# Refining a nanobody against a Vibrio HipA subdomain protein

The target is a HipA N-terminal subdomain 1 domain-containing protein from Vibrio, and the binder is a 121-residue nanobody. Every structure and every change in binding described here is a computational prediction, untested by measurement.

Target sequence: MSQHRFQSQNNQLHVLCGWDRPLQGFFLVIDRDGTFESTPIYSNLYEDTPHPKTFDGFAVVLARFGIDMPSGLLEALASDKALNTGNSINRWT

Starting nanobody: QVQLVESGGGLVQAGGSLRLSCAASGFTSSYLIVYWYRQAPGKEREWVAAIDLNSGITRYADSVKGRFTISRDNAKNTVYLQMNSLKPEDTAVYYCNVREFSFESEVEEYWGQGTQVTVSA

Predicted complex (target, then binder):
């Protein structure tokens, strides 16, 4: 799966999202301390449709948490889906 | 060493039930998501059920909702798929898949070898 990691503007929340090639869908996880050692504050599994084919619904979730997406993230996610990208890790500032 | 072993597959008549097991060991992270996938002959692999081992939240594909139940036994480090009201179209190899989350490394993904389920008309 492709993996994009970034923090909220106030550095209180840690985001992990990407394209999941085996599932053929996007994922989004938000964790308060960024260790992912406990229950995340948000997971795509909290949704009734947990593996969407577009990122638009997750962009709404990020906005609800007050999290700005890094410039270029949406383009990278669209490219990951179009290329059916496998394992990769990207960190955004 | 991470190990995943599926069991419980077999031949069953339509309307019958089976319980699959996924014994999972060797993980270092406390945040794991377990999926059951299936692959029918000539088809792509598809997910059918998921459980978040931290929250206990479960999700199901529409094709199996109300018939399949994913569950866990933490004492045995085992995830189950209870399959009820089986149909011939449920015939597939069923795979256990584990996603291991961590802060510093990529999400790791592990697959079992699969267990055959055959549902006769």
């Amino acid at each position: 799966m492709s993996q994009h990691r970034f923090q909220s503007q106030n550095n209180q929340l840690h985001v992990l999202c990407g394209w999941d090639r085996p599932l053929q869908g996007f994922f989004l996880v938000i964790d308060r301390d960024g260790t992912f050692e406990s229950t995340p504050i948000y997971s795509n599994l909290y949704e009734d449709t947990p593996h969407p084919k577009t990122f638009d619904g997750f962009a709404v979730v990020l906005a609800r948490f007050g999290i700005d997406m890094p410039s270029g993230l949406l383009e990278a996610l669209a490219s990951d889906k179009a290329l059916n990208t496998g394992n990769s890790i990207n960190r955004w500032t | 060493q991470v190990q995943l072993v599926e069991s419980g597959g077999g031949l069953v008549q339509a309307g019958g039930s089976l319980r699959l097991s996924c014994a999972a060991s060797g993980f270092t992270s406390s945040y794991l998501i377990v999926y059951w996938y299936r692959q029918a002959p000539g088809k792509e692999r598809e997910w059918v059920a998921a459980i978040d081992l931290n929250s206990g939240i479960t999700r199901y594909a529409d094709s199996v909702k109300g018939r399949f139940t994913i569950s866990r036994d933490n004492a045995k480090n085992t995830v189950y798929l209870q399959m009820n009201s089986l149909k011939p179209e449920d015939t597939a190899v069923y795979y256990c898949n584990v996603r291991e989350f961590s802060f510093e490394s990529e999400v790791e993904e592990y697959w079992g070898q699969g267990t055959q389920v055959t549902v006769s008309a």

Numbering runs sequentially along each chain, without an antibody numbering scheme.

The starting design uses all three CDRs and some framework. Its Y35, Y37 and W47 gather around target L23, while CDR2 meets the short helix holding target L45 and Y46. CDR1 reaches the target loop around F36, and CDR3 runs along the strand bearing target Q3 and R5. Each round swaps one or two binder residues in the incumbent, the best design so far.

## Round 1: Y31F

The binder with Y31F should bind far less avidly than the incumbent. In CDR1, Y31 rests against target F36 and P40, but with phenylalanine there the model cannot place the binder reliably. Only a hydroxyl is removed, which suggests that it matters, although the starting contacts do not show why. The swap is dropped.

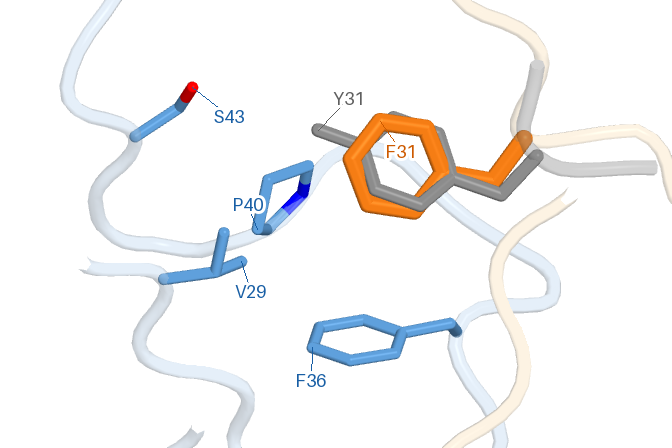
Y31F near target V29, F36, P40 and S43, with the old side chain gray, the new one orange and target residues blue. Each close-up shows one of several predicted models, with close polar atoms joined by dashes; a bond that most other predictions lack is treated as absent in the text.

## Round 2: S30A and F103I

Predicted affinity for the S30A/F103I variant stays about the same. In CDR1, S30 hydrogen-bonds to the backbone of target E37, whereas alanine simply leans on that residue. In CDR3, isoleucine covers target G34 and T35 as phenylalanine did. Neither original side chain appears essential, but with no gain the incumbent stays.

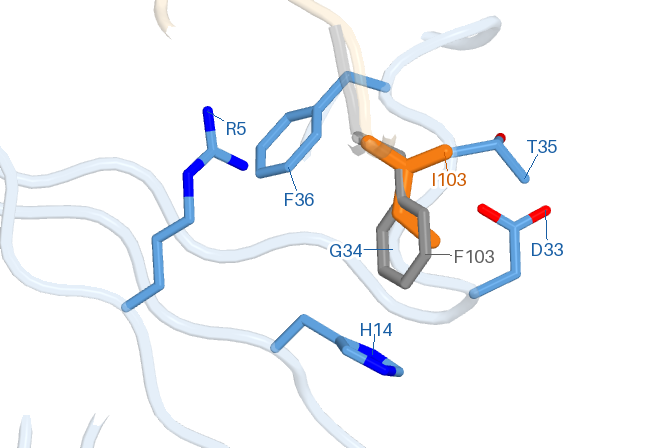
F103I with target R5, H14 and D33 through F36.

## Round 3: I57L and S102Y

For I57L with S102Y, the model expects binding to fall sharply. I57 in CDR2 touches target Y46, and the backbone of S102 in CDR3 bonds to target R5. The variant has no dependable pose, so the altered branching at 57 cannot be separated from the added bulk at 102. Both are discarded.

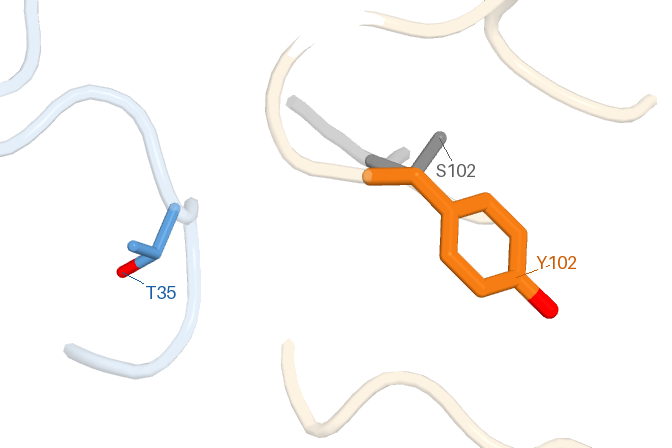
S102Y beside target T35.

## Round 4: N54T and S102Y

Carrying N54T and S102Y, the binder is predicted to attach less firmly. In CDR2, threonine trades N54's hydrogen bond to the target S38 backbone for contact with T39. Y102 loses the backbone bond to target R5 and only grazes R5 and F36. Elsewhere, binder E104 gains a backbone bond to target R91, while binder R99 leaves target L23. Neither swap is kept, but the surviving pose hints that I57L contributed to the previous collapse.

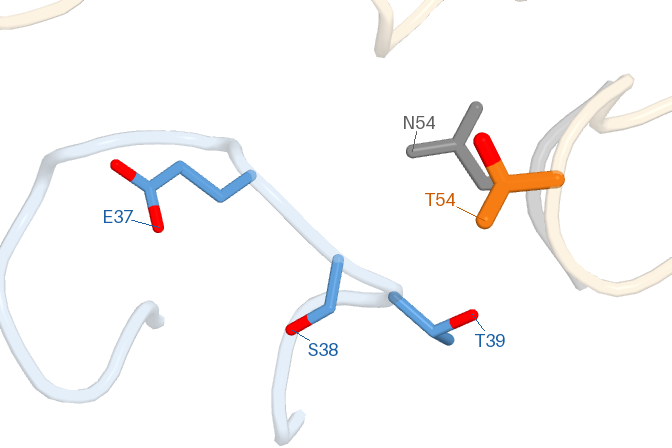
N54T with target E37, S38 and T39.

## Round 5: S30Y and Y31V

By the model's reckoning, the S30Y/Y31V variant is a much weaker binder than the incumbent, and it is set aside. No convincing complex forms. The swaps remove the hydroxyl that bonded to target E37 and the ring that met F36 and P40. Round 1 makes position 31 the likelier cause, though a bulky Y30 may contribute.

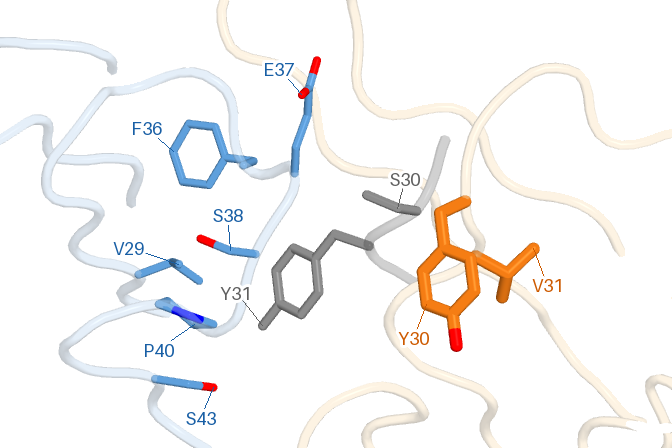
S30Y and Y31V laid onto the earlier pose, with target V29, F36, E37, S38, P40 and S43.

## Round 6: V107Y

The binder with V107Y should bind less avidly than the incumbent. Tyrosine still touches target M1 and Q3, but the backbone hydrogen bond from this CDR3 position to Q3 disappears. A compact, beta-branched valine favors an extended backbone and probably lies more neatly against the target strand. V107 stays.

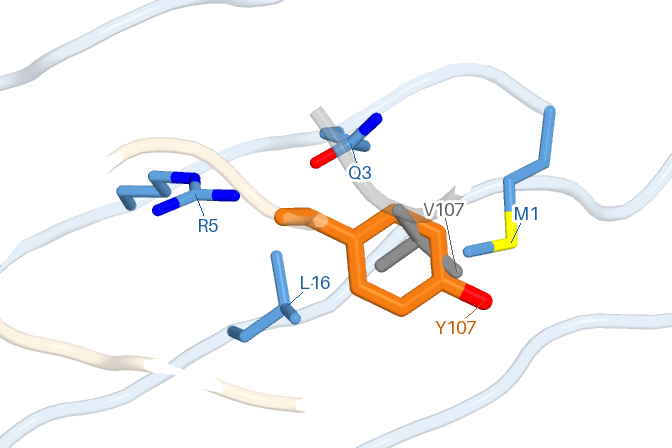
V107Y with target M1, Q3, R5 and L16.

## Round 7: Y31I and V107P

Predicted affinity for the Y31I/V107P variant goes down. I31 finds no lasting partner. Proline, which has no backbone NH, leaves target M1 and Q3 to touch I89 and make a backbone bond with N87.

The wider interface shifts too. Binder L32 and N54 reach target F36, and N54 also meets E37, but binder S30, R59 and R99 lose their contacts with target E37, P50 and L23, respectively. The new contacts apparently fail to compensate, and the pair is dropped.

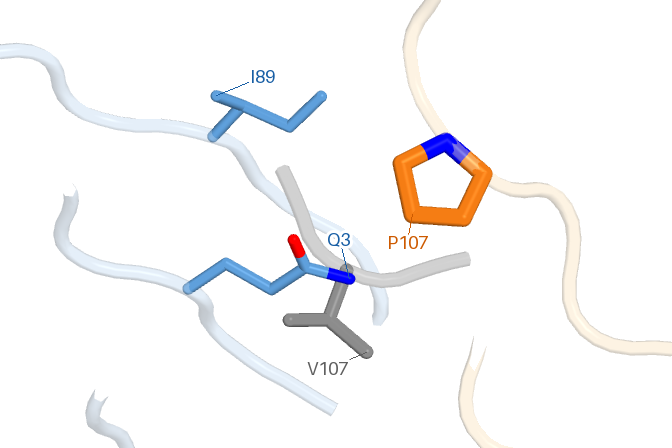
V107P with target Q3 and I89, the old binder laid onto the new pose.

## Round 8: Y31Q and S102L

For Y31Q with S102L, the model expects binding to fall steeply, and neither swap is kept. It finds no trustworthy pose. Glutamine is polar but offers target F36 and P40 no ring, while leucine adds bulk where S102 bonds to target R5. Either could be responsible.

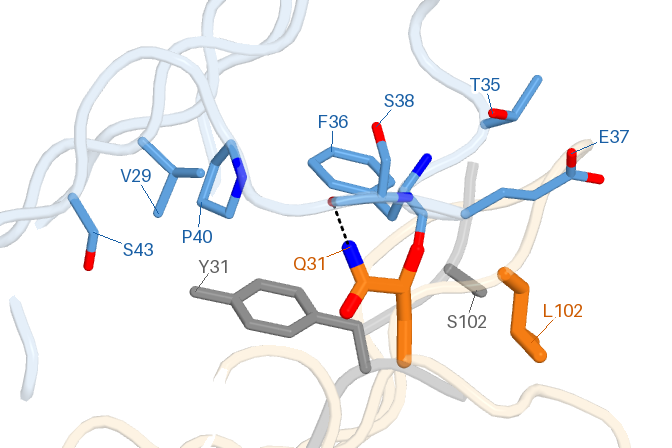
Y31Q and S102L with target V29, T35 through S38, P40 and S43.

## Round 9: F103E

Carrying F103E, the binder is predicted to attach with about equal firmness. Glutamate keeps the contact with target T35, loses G34 and sits near the like charge of target E37. That so drastic a swap changes so little suggests phenylalanine contributes little here. The incumbent remains.

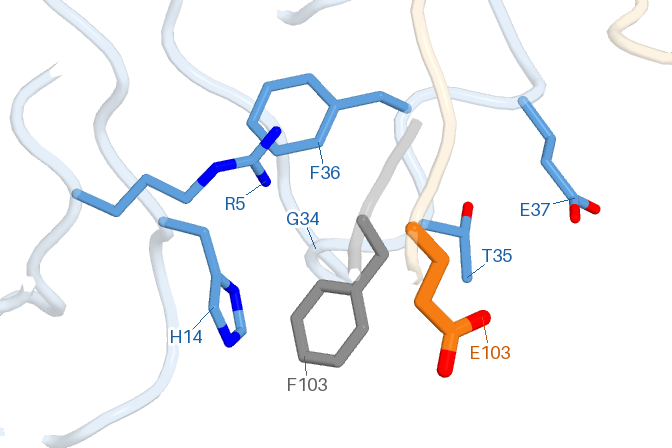
F103E with target R5, H14 and G34 through E37.

## Round 10: Y35V and I57R

By the model's reckoning, the Y35V/I57R variant is a far weaker binder than the incumbent. Y35 in CDR1 lies against target L23 and H51 and hydrogen-bonds to H51, a bond valine cannot make. Arginine puts a long, charged chain where I57 met target Y46. With the pose uncertain, blame cannot be divided, and both are dropped.

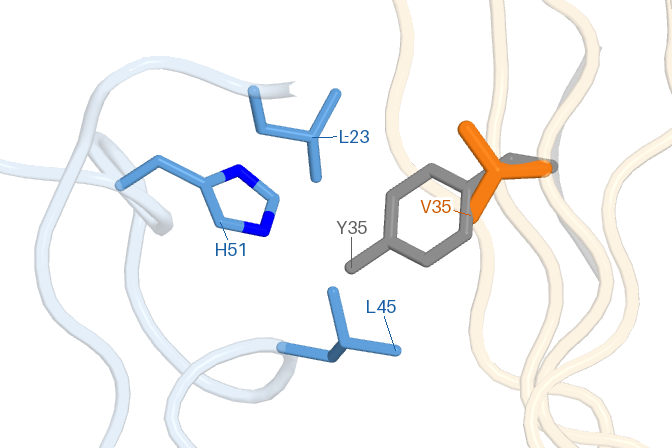
Y35V with target L23, L45 and H51.

## Round 11: R59K and F101S

The binder with R59K and F101S should bind much less avidly than the incumbent. R59 in CDR2 bonds to the backbone of target L45, Y46 and E47, and lysine keeps the charge without arginine's broad array of hydrogen-bond donors. F101 in CDR3 sits against hydrophobic target L16, V29 and F36, which serine is too small to cover. Either loss could explain why no reliable pose emerges. The incumbent stands.

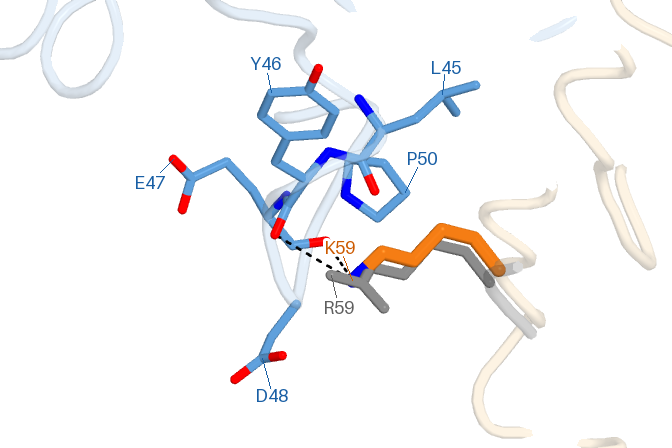
R59K with target L45 through D48 and P50.

## Round 12: N54M and F103W

Predicted affinity for the N54M/F103W variant goes up. Methionine gives up the hydrogen bond to target S38 but stretches along E37, S38 and T39. Tryptophan reaches target R5, H14, V15, G34 and F36, and its backbone bonds to R5 and R91. Binder S30 loses its bond to target E37.

The larger ring plausibly fills space left unused by phenylalanine, isoleucine and glutamate, though the two swaps share the credit. This variant becomes the incumbent.

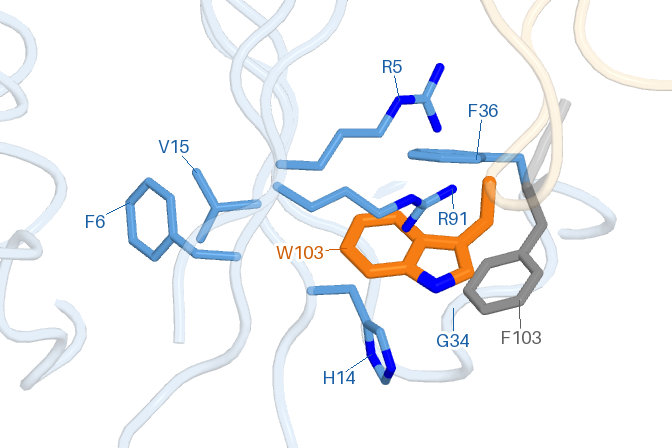
F103W with target R5, F6, H14, V15, G34, F36 and R91.

## Round 13: S102D and S105E

For S102D with S105E, the model expects binding to hold roughly steady. Both CDR3 positions keep their backbone bonds to target R5, and neither acid forms a salt bridge with it. These positions seem to work mainly through the main chain, although the variants with bulky Y102 or L102 fared worse. The serines stay.

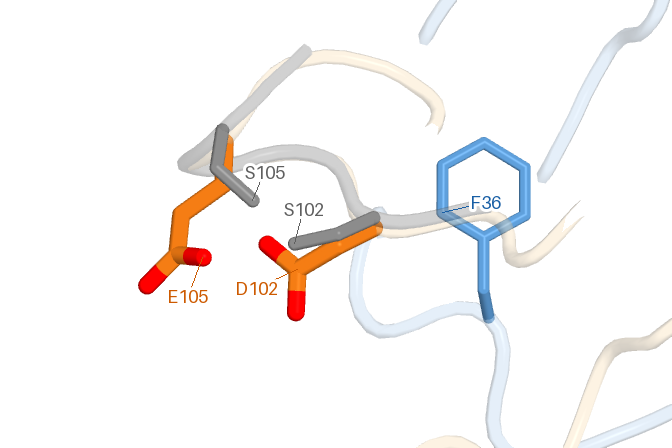
S102D and S105E with target F36.

## Round 14: Y35Q and R59V

Carrying Y35Q and R59V, the binder is predicted to attach far less firmly. Q35 loses target H51 and only brushes L23. V59 still touches target L45 and P50, but its side chain cannot bond to the backbone of L45, Y46 or E47. Binder W47 also loses target P50. Nonpolar contact alone seems insufficient here, and the pair is discarded.

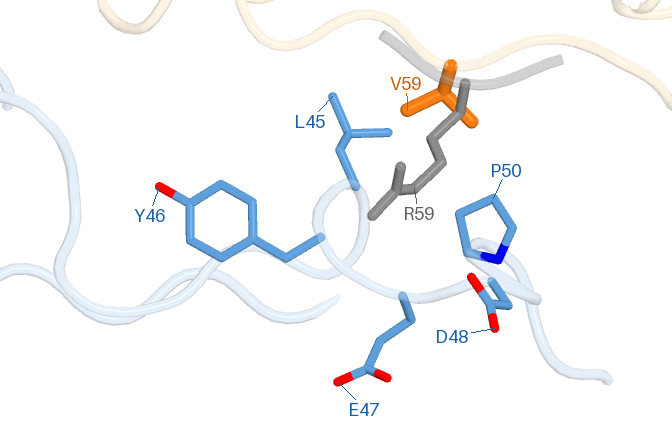
R59V with target L45 through D48 and P50.

## Round 15: D52N

By the model's reckoning, the D52N variant is a much weaker binder than the incumbent. D52 in CDR2 hardly meets the target, just skimming L45, yet neutralizing it leaves no credible pose. The contacts do not explain this; perhaps the carboxylate holds the binder's own loops in shape. D52 stays.

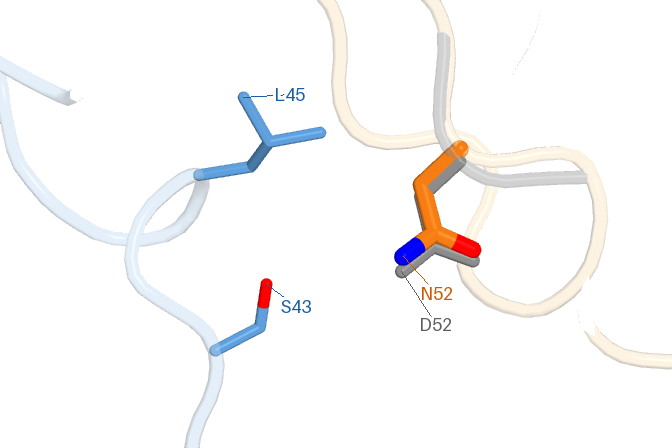
D52N with target S43 and L45.

## Round 16: Y35F

The binder with Y35F should bind less avidly than the incumbent. Phenylalanine preserves the contact with target L23 but loses H51, including the hydrogen bond. This single swap points to the hydroxyl as the link to H51, consistent with the valine and glutamine variants. Y35 is retained.

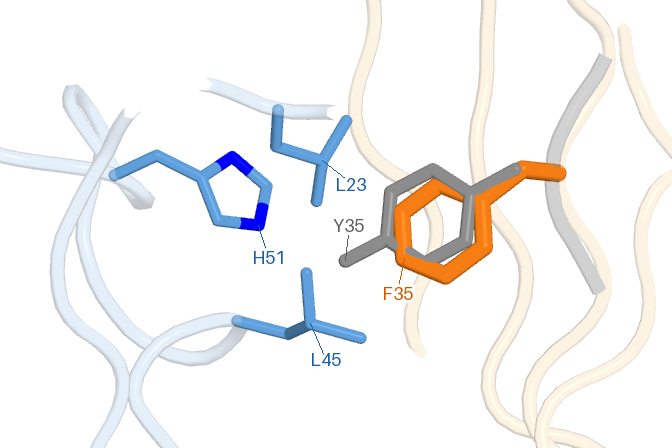
Y35F with target L23, L45 and H51.

## Round 17: S29G and S30R

Predicted affinity for the S29G/S30R variant goes up. Position 29 has no persistent target contact before or after. S30 skimmed target F36 and E37, and R30 skims only F36, so the contacts leave the gain unexplained. Glycine may let CDR1 relax, or arginine may complement the acidic target loop from a distance. Both enter the incumbent.

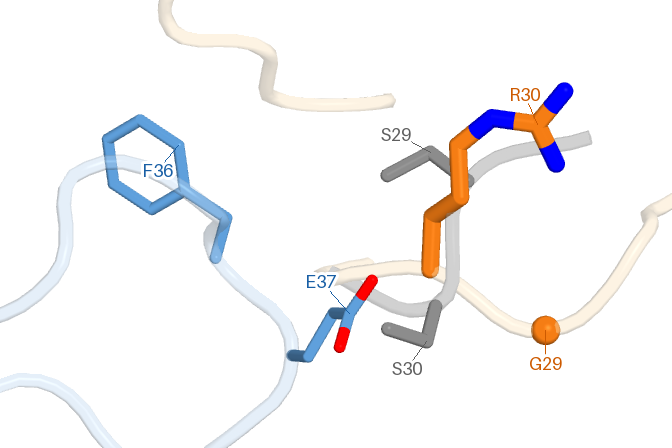
S29G and S30R with target F36 and E37.

## Round 18: Y35F and E104Y

For Y35F with E104Y, the model expects binding to fall a long way. F35 again keeps target L23 and loses H51, which binder W47 now loses too. In CDR3, Y104 forfeits the backbone bond to target R91 and only grazes R5 and R91. Binder Y31 gains a main-chain bond with target F36, apparently too little to compensate. The drop exceeds that of Y35F alone on the earlier incumbent, suggesting E104Y adds a cost. Neither is kept.

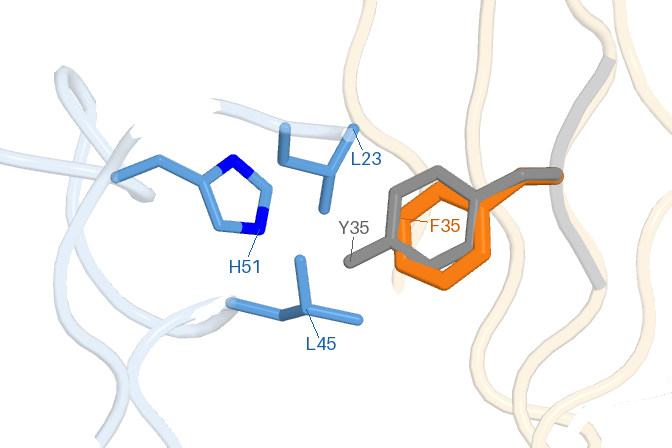
Y35F with target L23, L45 and H51.

## Round 19: L32A

Carrying L32A, the binder is predicted to attach more firmly. Neither leucine nor alanine at this CDR1 position holds a target contact, but other residues gain some. Binder Y31 makes a main-chain bond with target F36 and a hydrogen bond to S43, and binder R59 forms a salt bridge with target D48. The smaller side chain probably lets CDR1 settle closer, and the S43 bond offers a possible reason for the Y31F result. L32A joins the incumbent.

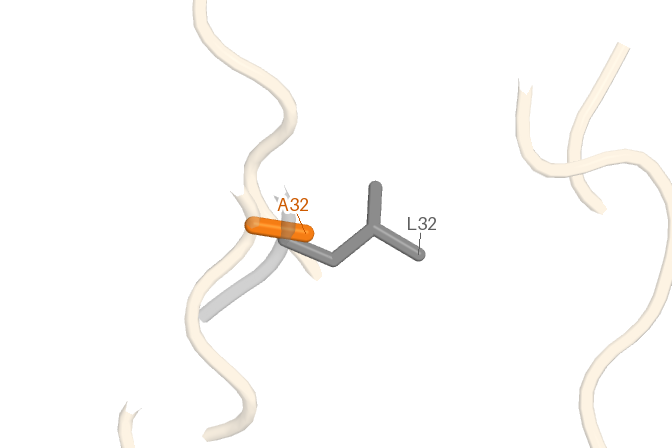
L32A, with no target residue close enough to be drawn.

## The resulting design

The best design carries S29G, S30R, L32A, N54M and F103W. It has a confidently modelled interface and is predicted to bind far better than the start.

Final sequence: QVQLVESGGGLVQAGGSLRLSCAASGFTGRYAIVYWYRQAPGKEREWVAAIDLMSGITRYADSVKGRFTISRDNAKNTVYLQMNSLKPEDTAVYYCNVREFSWESEVEEYWGQGTQVTVSA

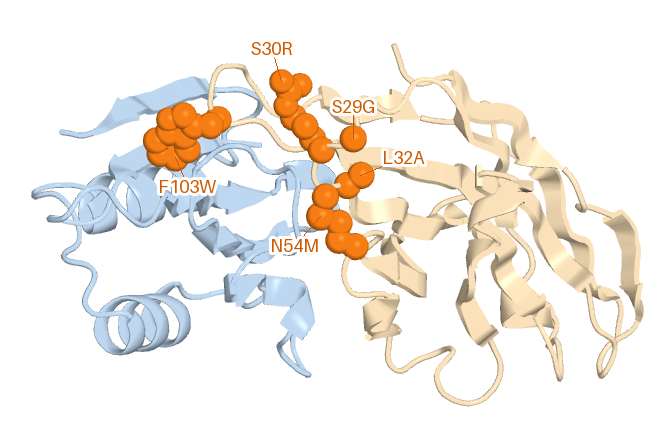
The final complex, with the target pale blue, the binder pale orange and side chains that differ from the start as orange spheres.

## What this target wants from a binder

The predictions favor tyrosine at binder positions 31 and 35, each pairing ring contacts with a hydrogen bond. Y31 serves target V29, F36, P40 and S43, and Y35 serves L23 and H51. Framework Y37 and W47, never varied, add aromatic cover around target L23.

In CDR2, they favor arginine at 59 for the target's L45 to E47 backbone and D48, with I57 against Y46. In CDR3, they favor F101 on the hydrophobic patch around target L16 and V29, and a backbone able to bond with target Q3, R5 and R91, with valine at 107. Positions 57, 59 and 101 were changed only in pairs, so their individual weight is uncertain.

The predicted gains come from large side chains at 54 and 103 together, G29 with R30, and a small residue at 32. The swaps to avoid are those that remove either tyrosine hydroxyl or neutralize D52, and probably those that shorten R59 or put bulky hydrophobic groups at 102, 104 or 107. As D52 and A32 suggest, even residues that scarcely meet the target can shape predicted binding.